Side-chain preferences of a minibinder against an archaeal CRM domain protein

A tyrosine, offering both an aromatic face and a hydroxyl group, marked the site studied on this archaeal CRM domain-containing protein. Variants of an 87-residue minibinder were each compared with the baseline, meaning the best design up to that point. All structures and binding outcomes were predicted computationally, and none was measured experimentally.

Target sequence: MRTRASHPLFVGKGGSSVKIPDSILRQAKDASLPVTMRIGKSGLSDAVVVELEGQLSSRTLVKAKVNRGLFPREEMKQVWAYLANETSSHVVFARGNVAVFWKN

Starting binder sequence: MEEILRFVADGENAARAARAFEEEARGLGREYREGKSVLLDLLERAAAATPEERDRIVETEMRTALRILQGTRAYRALERVVRRLAQ

Modelled complex:
């Protein structure tokens, strides 16, 4: 079997190829953007996906924080990709246990 | 999770799980749940893999997917399937 760059479990759909406005990227990095969603002991449940979708329908950007220790550090990029894919949104900023989502 | 990983480390069991999970997951609705497609793909790949390849899939990709999906209906469906088949 031919190996490609790892078969993606959860890869942002067209993430690097999607046009994200510069103003969105700047707002996503702004430290004053409040966390409005926290993901705790239940993990990435269906309820979390529904909540994120709901917030994205009323907010330009949604900043979410995953409780420390829920996932190994090396898995966080896949965690964000999963949430973005399930909500048809994009990860426009991510650092540590925090990410910002945007739905065009 | 360890129960699932142990079961699908065997190729015939992975194939049985793939078929049963596809049927079980059909009842999860039409929501775009990447979890059920990812789990089904992993099960089918494990079933078709050589033993060495299957061990790698199980200990890397499958373990990661199950950890991420642990709170989802897709995970619970696979868990039910594995428990049923392992009896």
């Amino acid at each position: 079997m031919r190996t490609r760059a790892s078969h993606p479990l959860f890869v942002g759909k067209g993430g690097s190829s999607v046009k994200i406005p510069d103003s969105i990227l700047r707002q996503a990095k702004d430290a004053s953007l409040p966390v409005t969603m926290r993901i705790g002991k239940s993990g990435l449940s269906d309820a979390v996906v529904v909540e994120l979708e709901g917030q994205l329908s009323s907010r330009t950007l949604v900043k979410a924080k995953v409780n420390r220790g829920l996932f190994p550090r090396e898995e966080m990029k896949q965690v964000w990709a999963y949430l973005a894919n399930e909500t048809s949104s994009h990860v426009v900023f991510a650092r540590g246990n925090v990410a910002v989502f945007w739905k065009n | 999770m360890e129960e699932i990983l142990r079961f699908v480390a065997d190729g015939e069991n992975a194939a049985r799980a793939a078929r049963a999970f596809e049927e079980e997951a059909r009842g999860l609705g039409r929501e775009y749940r990447e979890g059920k497609s990812v789990l089904l793909d992993l099960l089918e790949r494990a079933a078709a893999a050589t033993p060495e390849e299957r061990d790698r899939i199980v200990e890397t990709e499958m373990r990661t997917a199950l950890r991420i999906l642990q709170g989802t209906r897709a995970y619970r469906a696979l868990e039910r399937v594995v428990r049923r088949l392992a009896q």

In the starting complex that tyrosine, Tyr82, formed a nonpolar surface with the target's Leu9, Phe10, Phe71 and Val79, against which the binder's third and fourth helices lay. The site also included the acidic target residues Asp46, Glu75 and Glu86.

1. Thr64 to Arg altered a residue of the binder's fourth helix that lay against the target's Leu9 and hydrogen-bonded to Glu75. The result was a large predicted loss, and no reliable complex emerged. Although arginine could in principle pair with Glu75, it may have been too long for the space that threonine occupied.

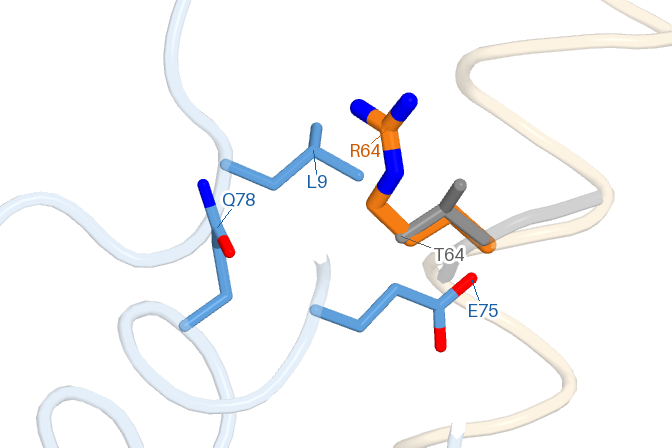
Thr64 to Arg, with the old side chain in gray, the new one in orange, and target residues Leu9, Glu75 and Gln78 in blue. Only one of the repeated predictions is pictured each time, with dashes for its possible hydrogen bonds; the discussion ignores those that don't recur across predictions.

2. Tyr32 to Ser, Arg33 to Tyr and Val38 to Phe were combined in the binder's third helix and the preceding loop. Tyr32 and Arg33 had only grazed the target's Glu86, whereas Val38 had rested on Leu9 and Phe10. By the model, this variant was less likely to bind, and its placement was uncertain. Phenylalanine may have crowded the nonpolar contact, but its effect could not be separated from the others.

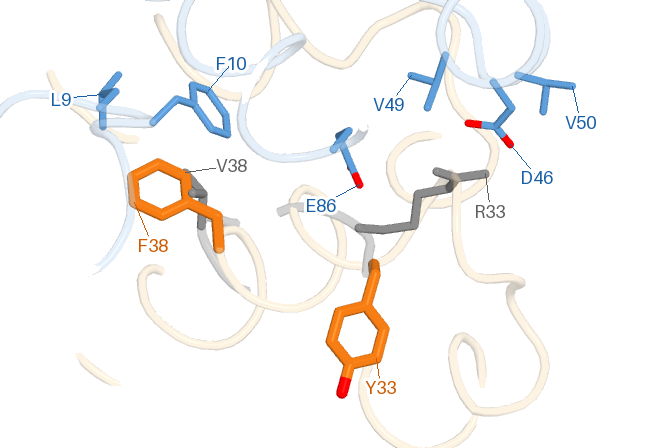
Val38 to Phe and Arg33 to Tyr, with target residues including Leu9, Phe10 and Glu86.

3. Arg67 to Ala shortened a fourth-helix side chain that had stretched across the target's Phe71 and Pro72 and formed a salt bridge with Glu75. The mutation was predicted to be severely damaging, leaving no well-defined binding mode. Alanine probably lacked the reach to cover this patch, although length and charge were removed together.

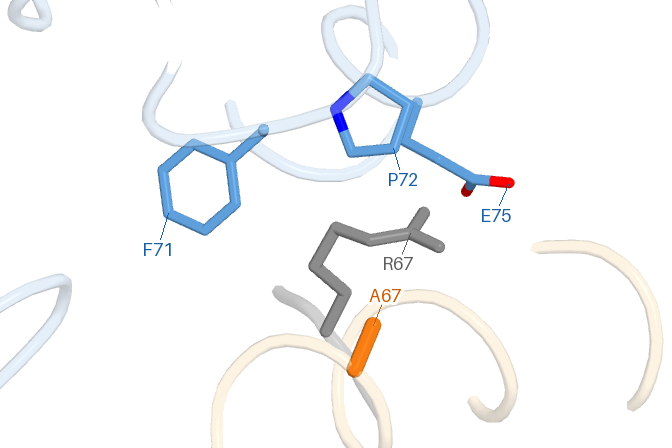
Arg67 to Ala beside the target's Phe71, Pro72 and Glu75.

4. Thr64 to Ser kept the hydroxyl but removed a methyl group from the binder residue that met the target's Leu9 and Glu75. The model rated the variant far less likely to bind and could not place it with confidence. A hydroxyl alone thus seemed insufficient, suggesting that threonine's compact, branched shape mattered against Leu9.

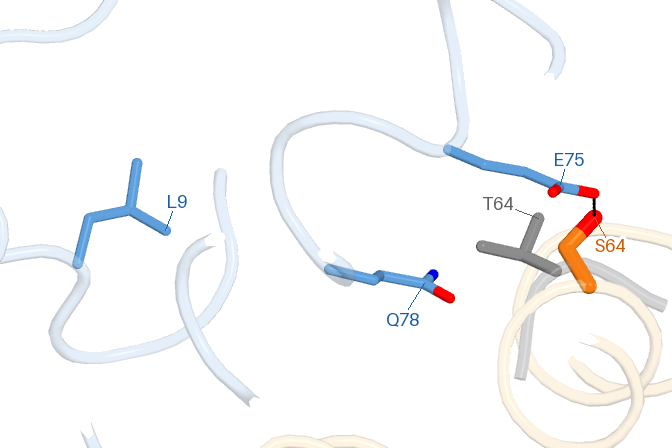
Thr64 to Ser with the target's Leu9, Glu75 and Gln78.

5. Gly35 to Arg, in the third helix, accompanied Glu61 to Leu and Thr64 to Lys in the fourth. Gly35 had lightly touched the target's Tyr82 and Glu86; the other two had contacted Leu9, with Thr64 also bonding to Glu75. A large loss was predicted, with no dependable arrangement of the chains. Either long, basic replacement could have obstructed the interface, and the leucine's part was unknown.

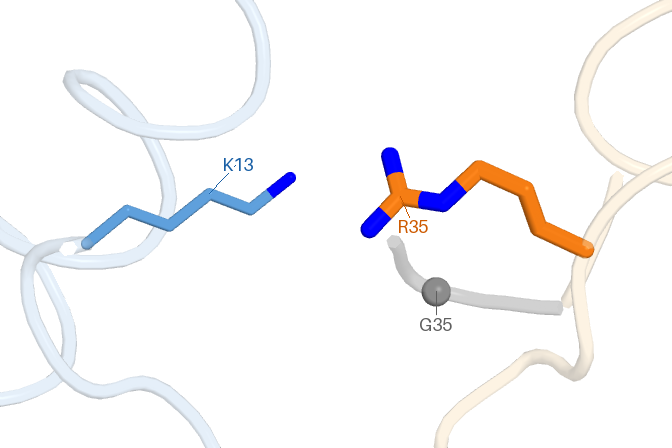
Gly35 to Arg, superimposed on the baseline pose, with the target's Lys13.

6. Asp41 to Leu, Leu42 to Met and Arg45 to Leu made the binder's third helix more hydrophobic. Of the original residues, only Leu42 had a persistent target contact, with Leu9. The combination was predicted to be highly damaging and gave no trustworthy complex. Altered packing at Leu9 or the removal of charges from the helix might have been responsible, but the contacts did not settle this.

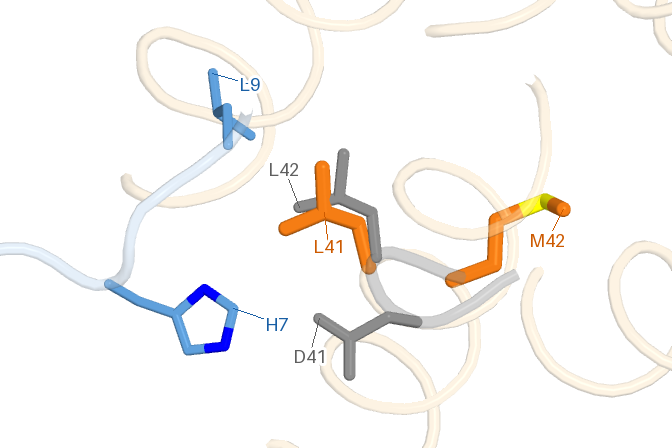
Leu42 to Met and Asp41 to Leu, overlaid on the baseline pose, with the target's His7 and Leu9.

7. Thr72 to Tyr placed an aromatic ring in the loop between the binder's fourth and fifth helices, where threonine had skimmed the target's Leu44, Asp46 and Tyr82. Binding became much less likely, by the model, and the binder's position was unresolved. The loop possibly ran too close to the target to accommodate the ring.

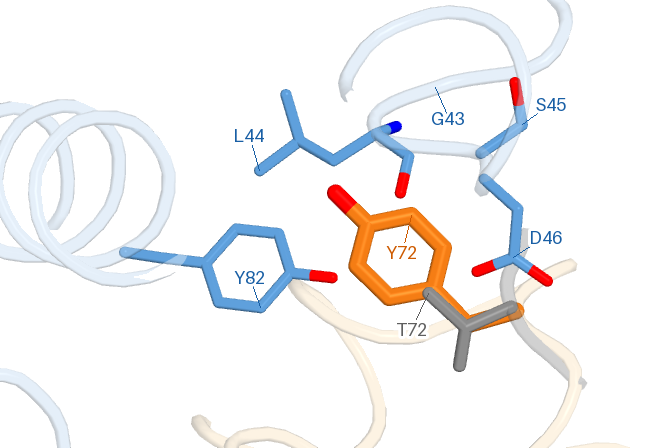
Tyr in place of Thr72, laid onto the baseline pose, with target residues including Leu44, Asp46 and Tyr82.

8. Arg76 to Lys exchanged basic residues at a fifth-helix position in marginal contact with the target's Asp46. The mutation was predicted to be tolerated, with no clear change, and was not retained. Lysine made no lasting target contact, and the binder's Val38 lost its packing against Leu9. Position 76 appeared to contribute little to the interface.

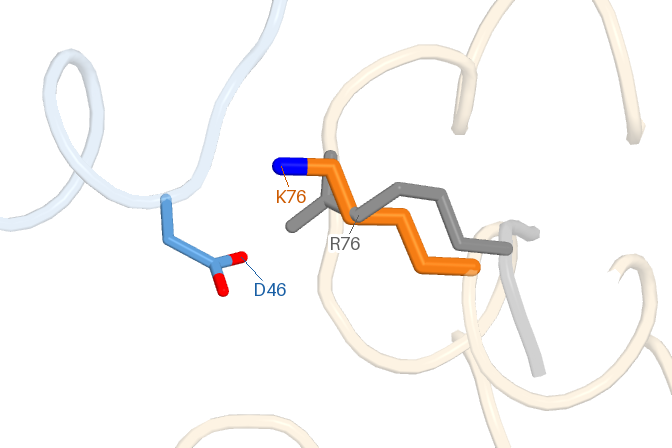
Arg76 to Lys with the target's Asp46.

9. Glu34 to Asp shortened a third-helix residue that had touched the target's Phe10, Asn85 and Glu86, with a hydrogen bond to Asn85 and a backbone hydrogen bond to Glu86. The prediction was essentially unchanged, and the baseline stood. Aspartate gave up packing against Glu86 but preserved both bonds and the Phe10 contact, which probably explained the tolerance. Its negative charge also remained close to that of Glu86.

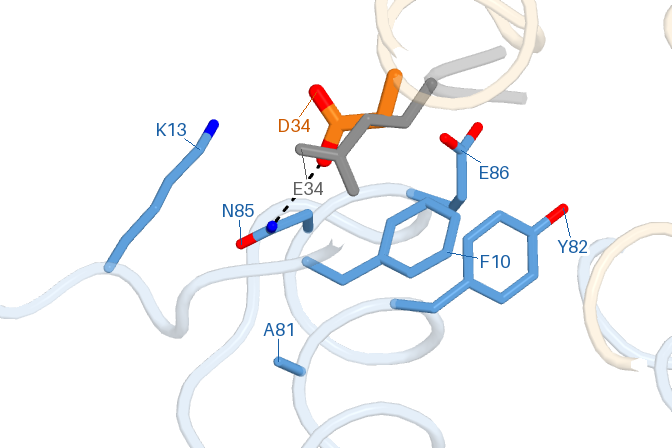
Glu34 to Asp among target residues including Phe10, Asn85 and Glu86.

10. Arg33 to Gly, Glu34 to Lys and Arg67 to Tyr were introduced together. On the target, Arg33 had brushed Glu86, Glu34 had engaged Phe10, Asn85 and Glu86, and Arg67 had covered Phe71, Pro72 and Glu75. The predicted loss was large, and no convincing pose remained. Glycine may have loosened the third helix, or a rigid ring may have fitted poorly at position 67, but no mutation was isolated.

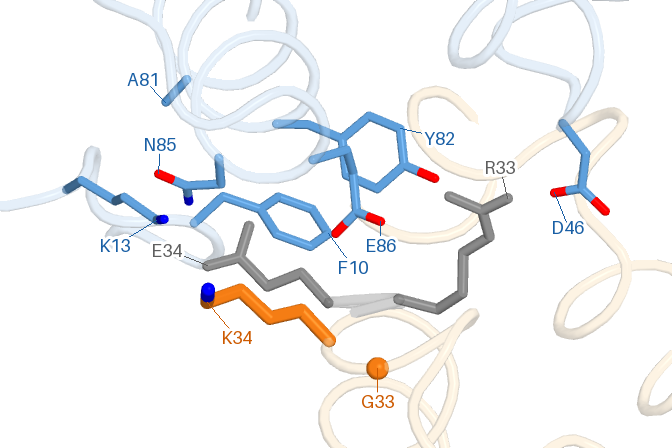
Glu34 to Lys and Arg33 to Gly, with target residues including Phe10, Asn85 and Glu86.

11. Glu34 to Asn put a neutral amide at the binder position contacting the target's Phe10, Asn85 and Glu86. By the model, the variant was about as likely to bind as the baseline, which was kept. Asparagine lay against Glu86 and hydrogen-bonded to it, but no longer met Phe10 or Asn85. Relief of charge repulsion may have offset those lost contacts.

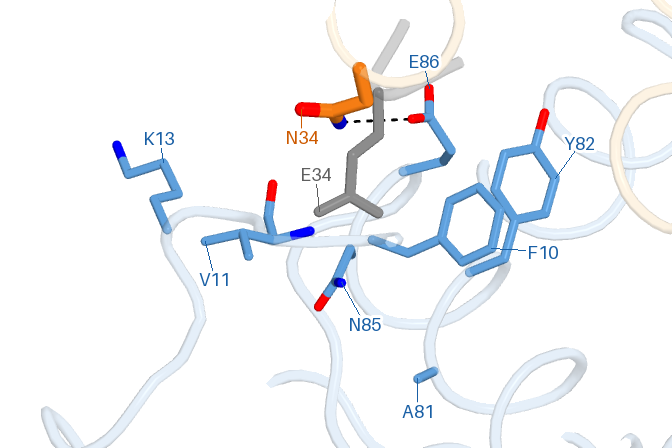
Glu34 to Asn, shown with the target's Phe10, Tyr82, Asn85 and Glu86.

12. Thr64 to Lys, this time alone, replaced the binder residue that adjoined the target's Leu9 and bonded to Glu75. It was predicted to be strongly damaging, and the complex was poorly defined. Taken with the arginine and serine variants, this suggested that threonine's shape mattered more here than a charge complementary to Glu75.

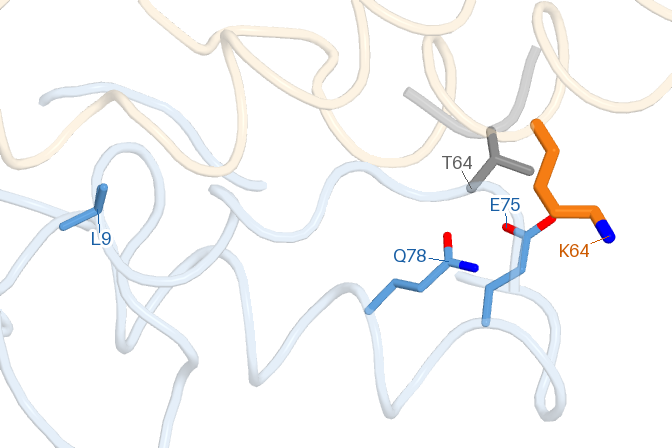
Thr64 to Lys alongside the target's Leu9, Glu75 and Gln78.

13. Gly71 to Ala added a methyl group to the loop after the fourth helix, where glycine had made only glancing contact with the target's Leu44, Ser45 and Asp46. This brought a predicted gain, and the variant became the baseline. Alanine settled against Ser45, while the binder's Ala65 gained contact with the target's Leu9. The methyl probably filled a small gap and may also have restrained the loop.

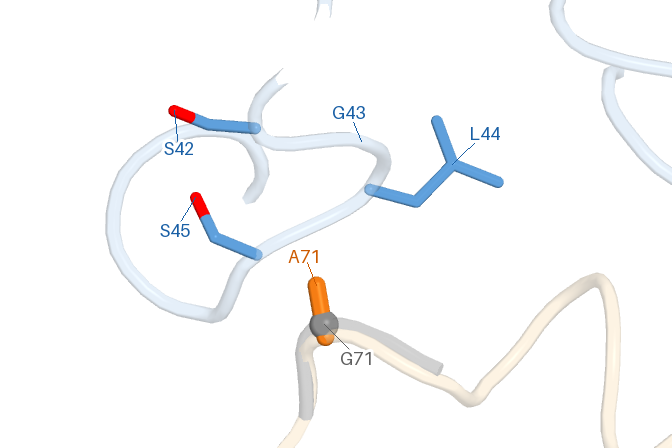
Gly71 to Ala beside the target loop from Ser42 to Ser45.

14. Glu31 to His, Arg67 to Met and Arg73 to Ser were made on the Ala71 baseline. Glu31, in a loop, had scarcely reached the target's Glu86; Arg67 had lain across Phe71 and Pro72 and paired with Glu75; and Arg73, in the fifth helix, had formed a salt bridge with Asp46. The set was predicted to be advantageous, and all three were carried forward. His31 touched the target's Val50 and hydrogen-bonded to Glu53, which also gained a salt bridge from the binder's Arg30. Met67 stayed against Pro72 and Glu75, and Ser73 made side-chain and backbone hydrogen bonds with Asp46, although the binder's Thr64 lost its bond to Glu75. The new contacts plausibly outweighed the lost ones, but no single mutation could be credited.

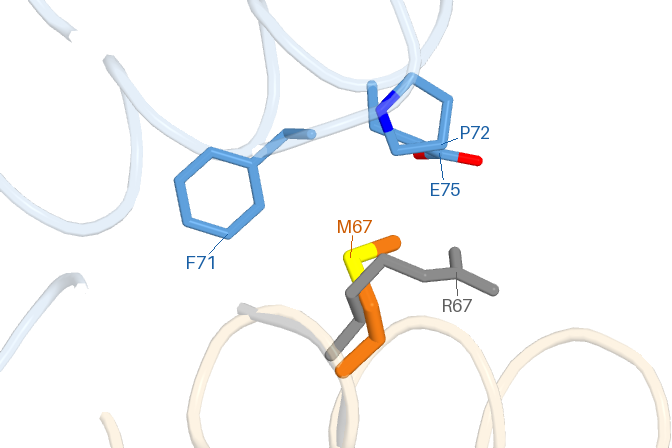
Arg67 to Met with the target's Phe71, Pro72 and Glu75.

15. Ala71 to Leu enlarged the binder loop residue that now sat against the target's Gly43 and Ser45. A large predicted loss followed, so alanine was kept. Leucine contacted Ser42 instead, and the binder's Arg30, Ala65 and Ile68 lost their respective contacts with Glu53, Leu9 and Gln78. Such scattered losses suggested that a side chain too bulky for the gap had shifted the whole binder.

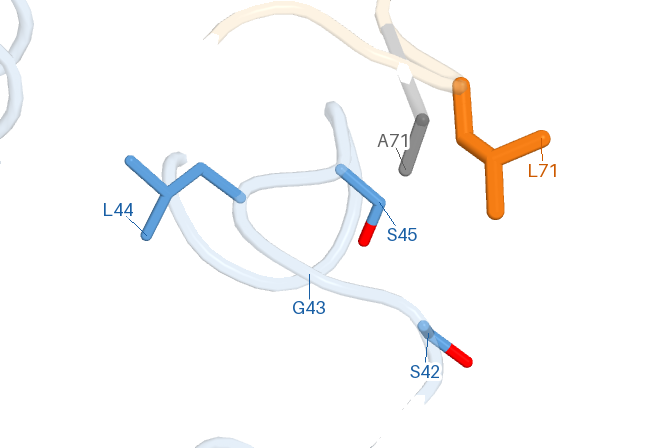
Ala71 to Leu with the target's Ser42, Gly43, Leu44 and Ser45.

16. Glu34 to His, Ile68 to Asp and Ser73 to Tyr affected three binder helices. In the baseline, Glu34 met the target's Tyr82, Asn85 and Glu86, Ile68 nestled among Phe10, Gln78, Val79 and Tyr82, and Ser73 bonded to Asp46. The model judged this variant far less likely to bind and found no secure placement for it. Burying a carboxylate in largely nonpolar surroundings was a likely cause, though the other mutations could have contributed.

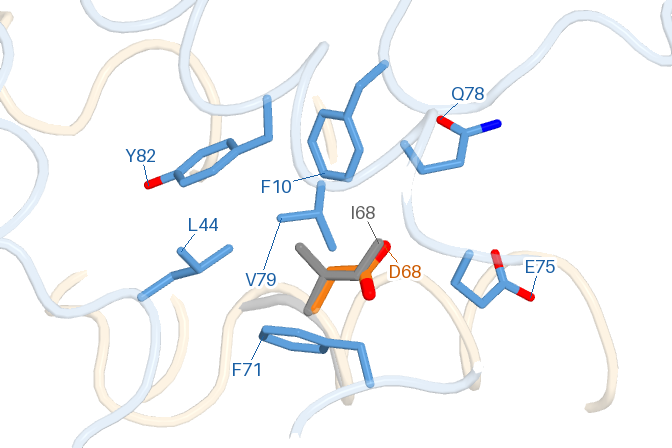
Ile68 to Asp, superimposed on the baseline pose, with target residues including Phe10, Val79 and Tyr82.

17. Tyr32 to Gln changed a residue in the loop before the third helix, which in this baseline rested on the target's Asp46. The predicted gain was large, and the mutation was adopted. Glutamine kept that contact and formed hydrogen bonds to both Asp46 and Tyr82, while the binder's His31 gained packing against the target's Val49. A flexible amide, able to donate and accept hydrogen bonds, probably bridged the carboxylate and the phenol more readily than the rigid ring could.

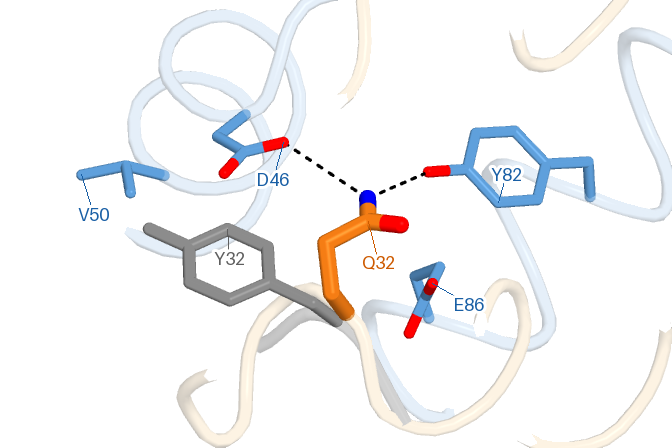
Tyr32 to Gln with the target's Asp46, Val50, Tyr82 and Glu86.

This last variant was the best overall and, by the model, far more likely to bind than the starting design. It carried Glu31 to His, Tyr32 to Gln, Arg67 to Met, Gly71 to Ala and Arg73 to Ser, and its interface was predicted with confidence.

Final binder sequence: MEEILRFVADGENAARAARAFEEEARGLGRHQREGKSVLLDLLERAAAATPEERDRIVETEMRTALMILQATSAYRALERVVRRLAQ

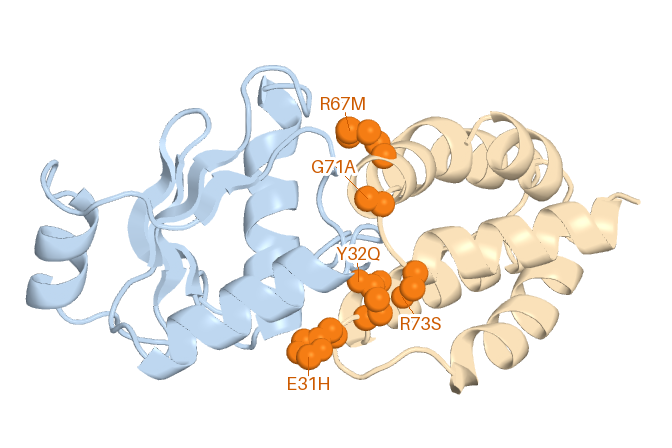
The whole final complex, with the target in pale blue, the binder in pale orange and the side chains that differ from the start as orange spheres.

Taken together, the predictions favored a nonpolar centre, with the binder's Val38, Thr64, Ala65, Ile68 and Leu69 covering the target's Leu9, Phe10, Val79 and Tyr82. Position 64 preferred threonine to every alternative tried. Position 67 appeared to need a long, flexible side chain over the target's Phe71, Pro72 and Glu75, though not necessarily a charged one, and position 71 suited alanine better than glycine or leucine.

Around that centre, the predictions favored hydrogen-bonding partners for the target's acidic residues. The clearest case was the binder's Gln32, which linked Asp46 with Tyr82, whereas His31 near Glu53 and Ser73 near Asp46 were supported only as part of a group. Binder position 34 accepted glutamate, aspartate or asparagine, and position 76 accepted arginine or lysine. The changes to avoid, by the model, were serine or long basic residues at position 64, truncation at 67, bulky side chains at 71 or 72 and, on the weaker evidence of a combined variant, a negative charge at 68.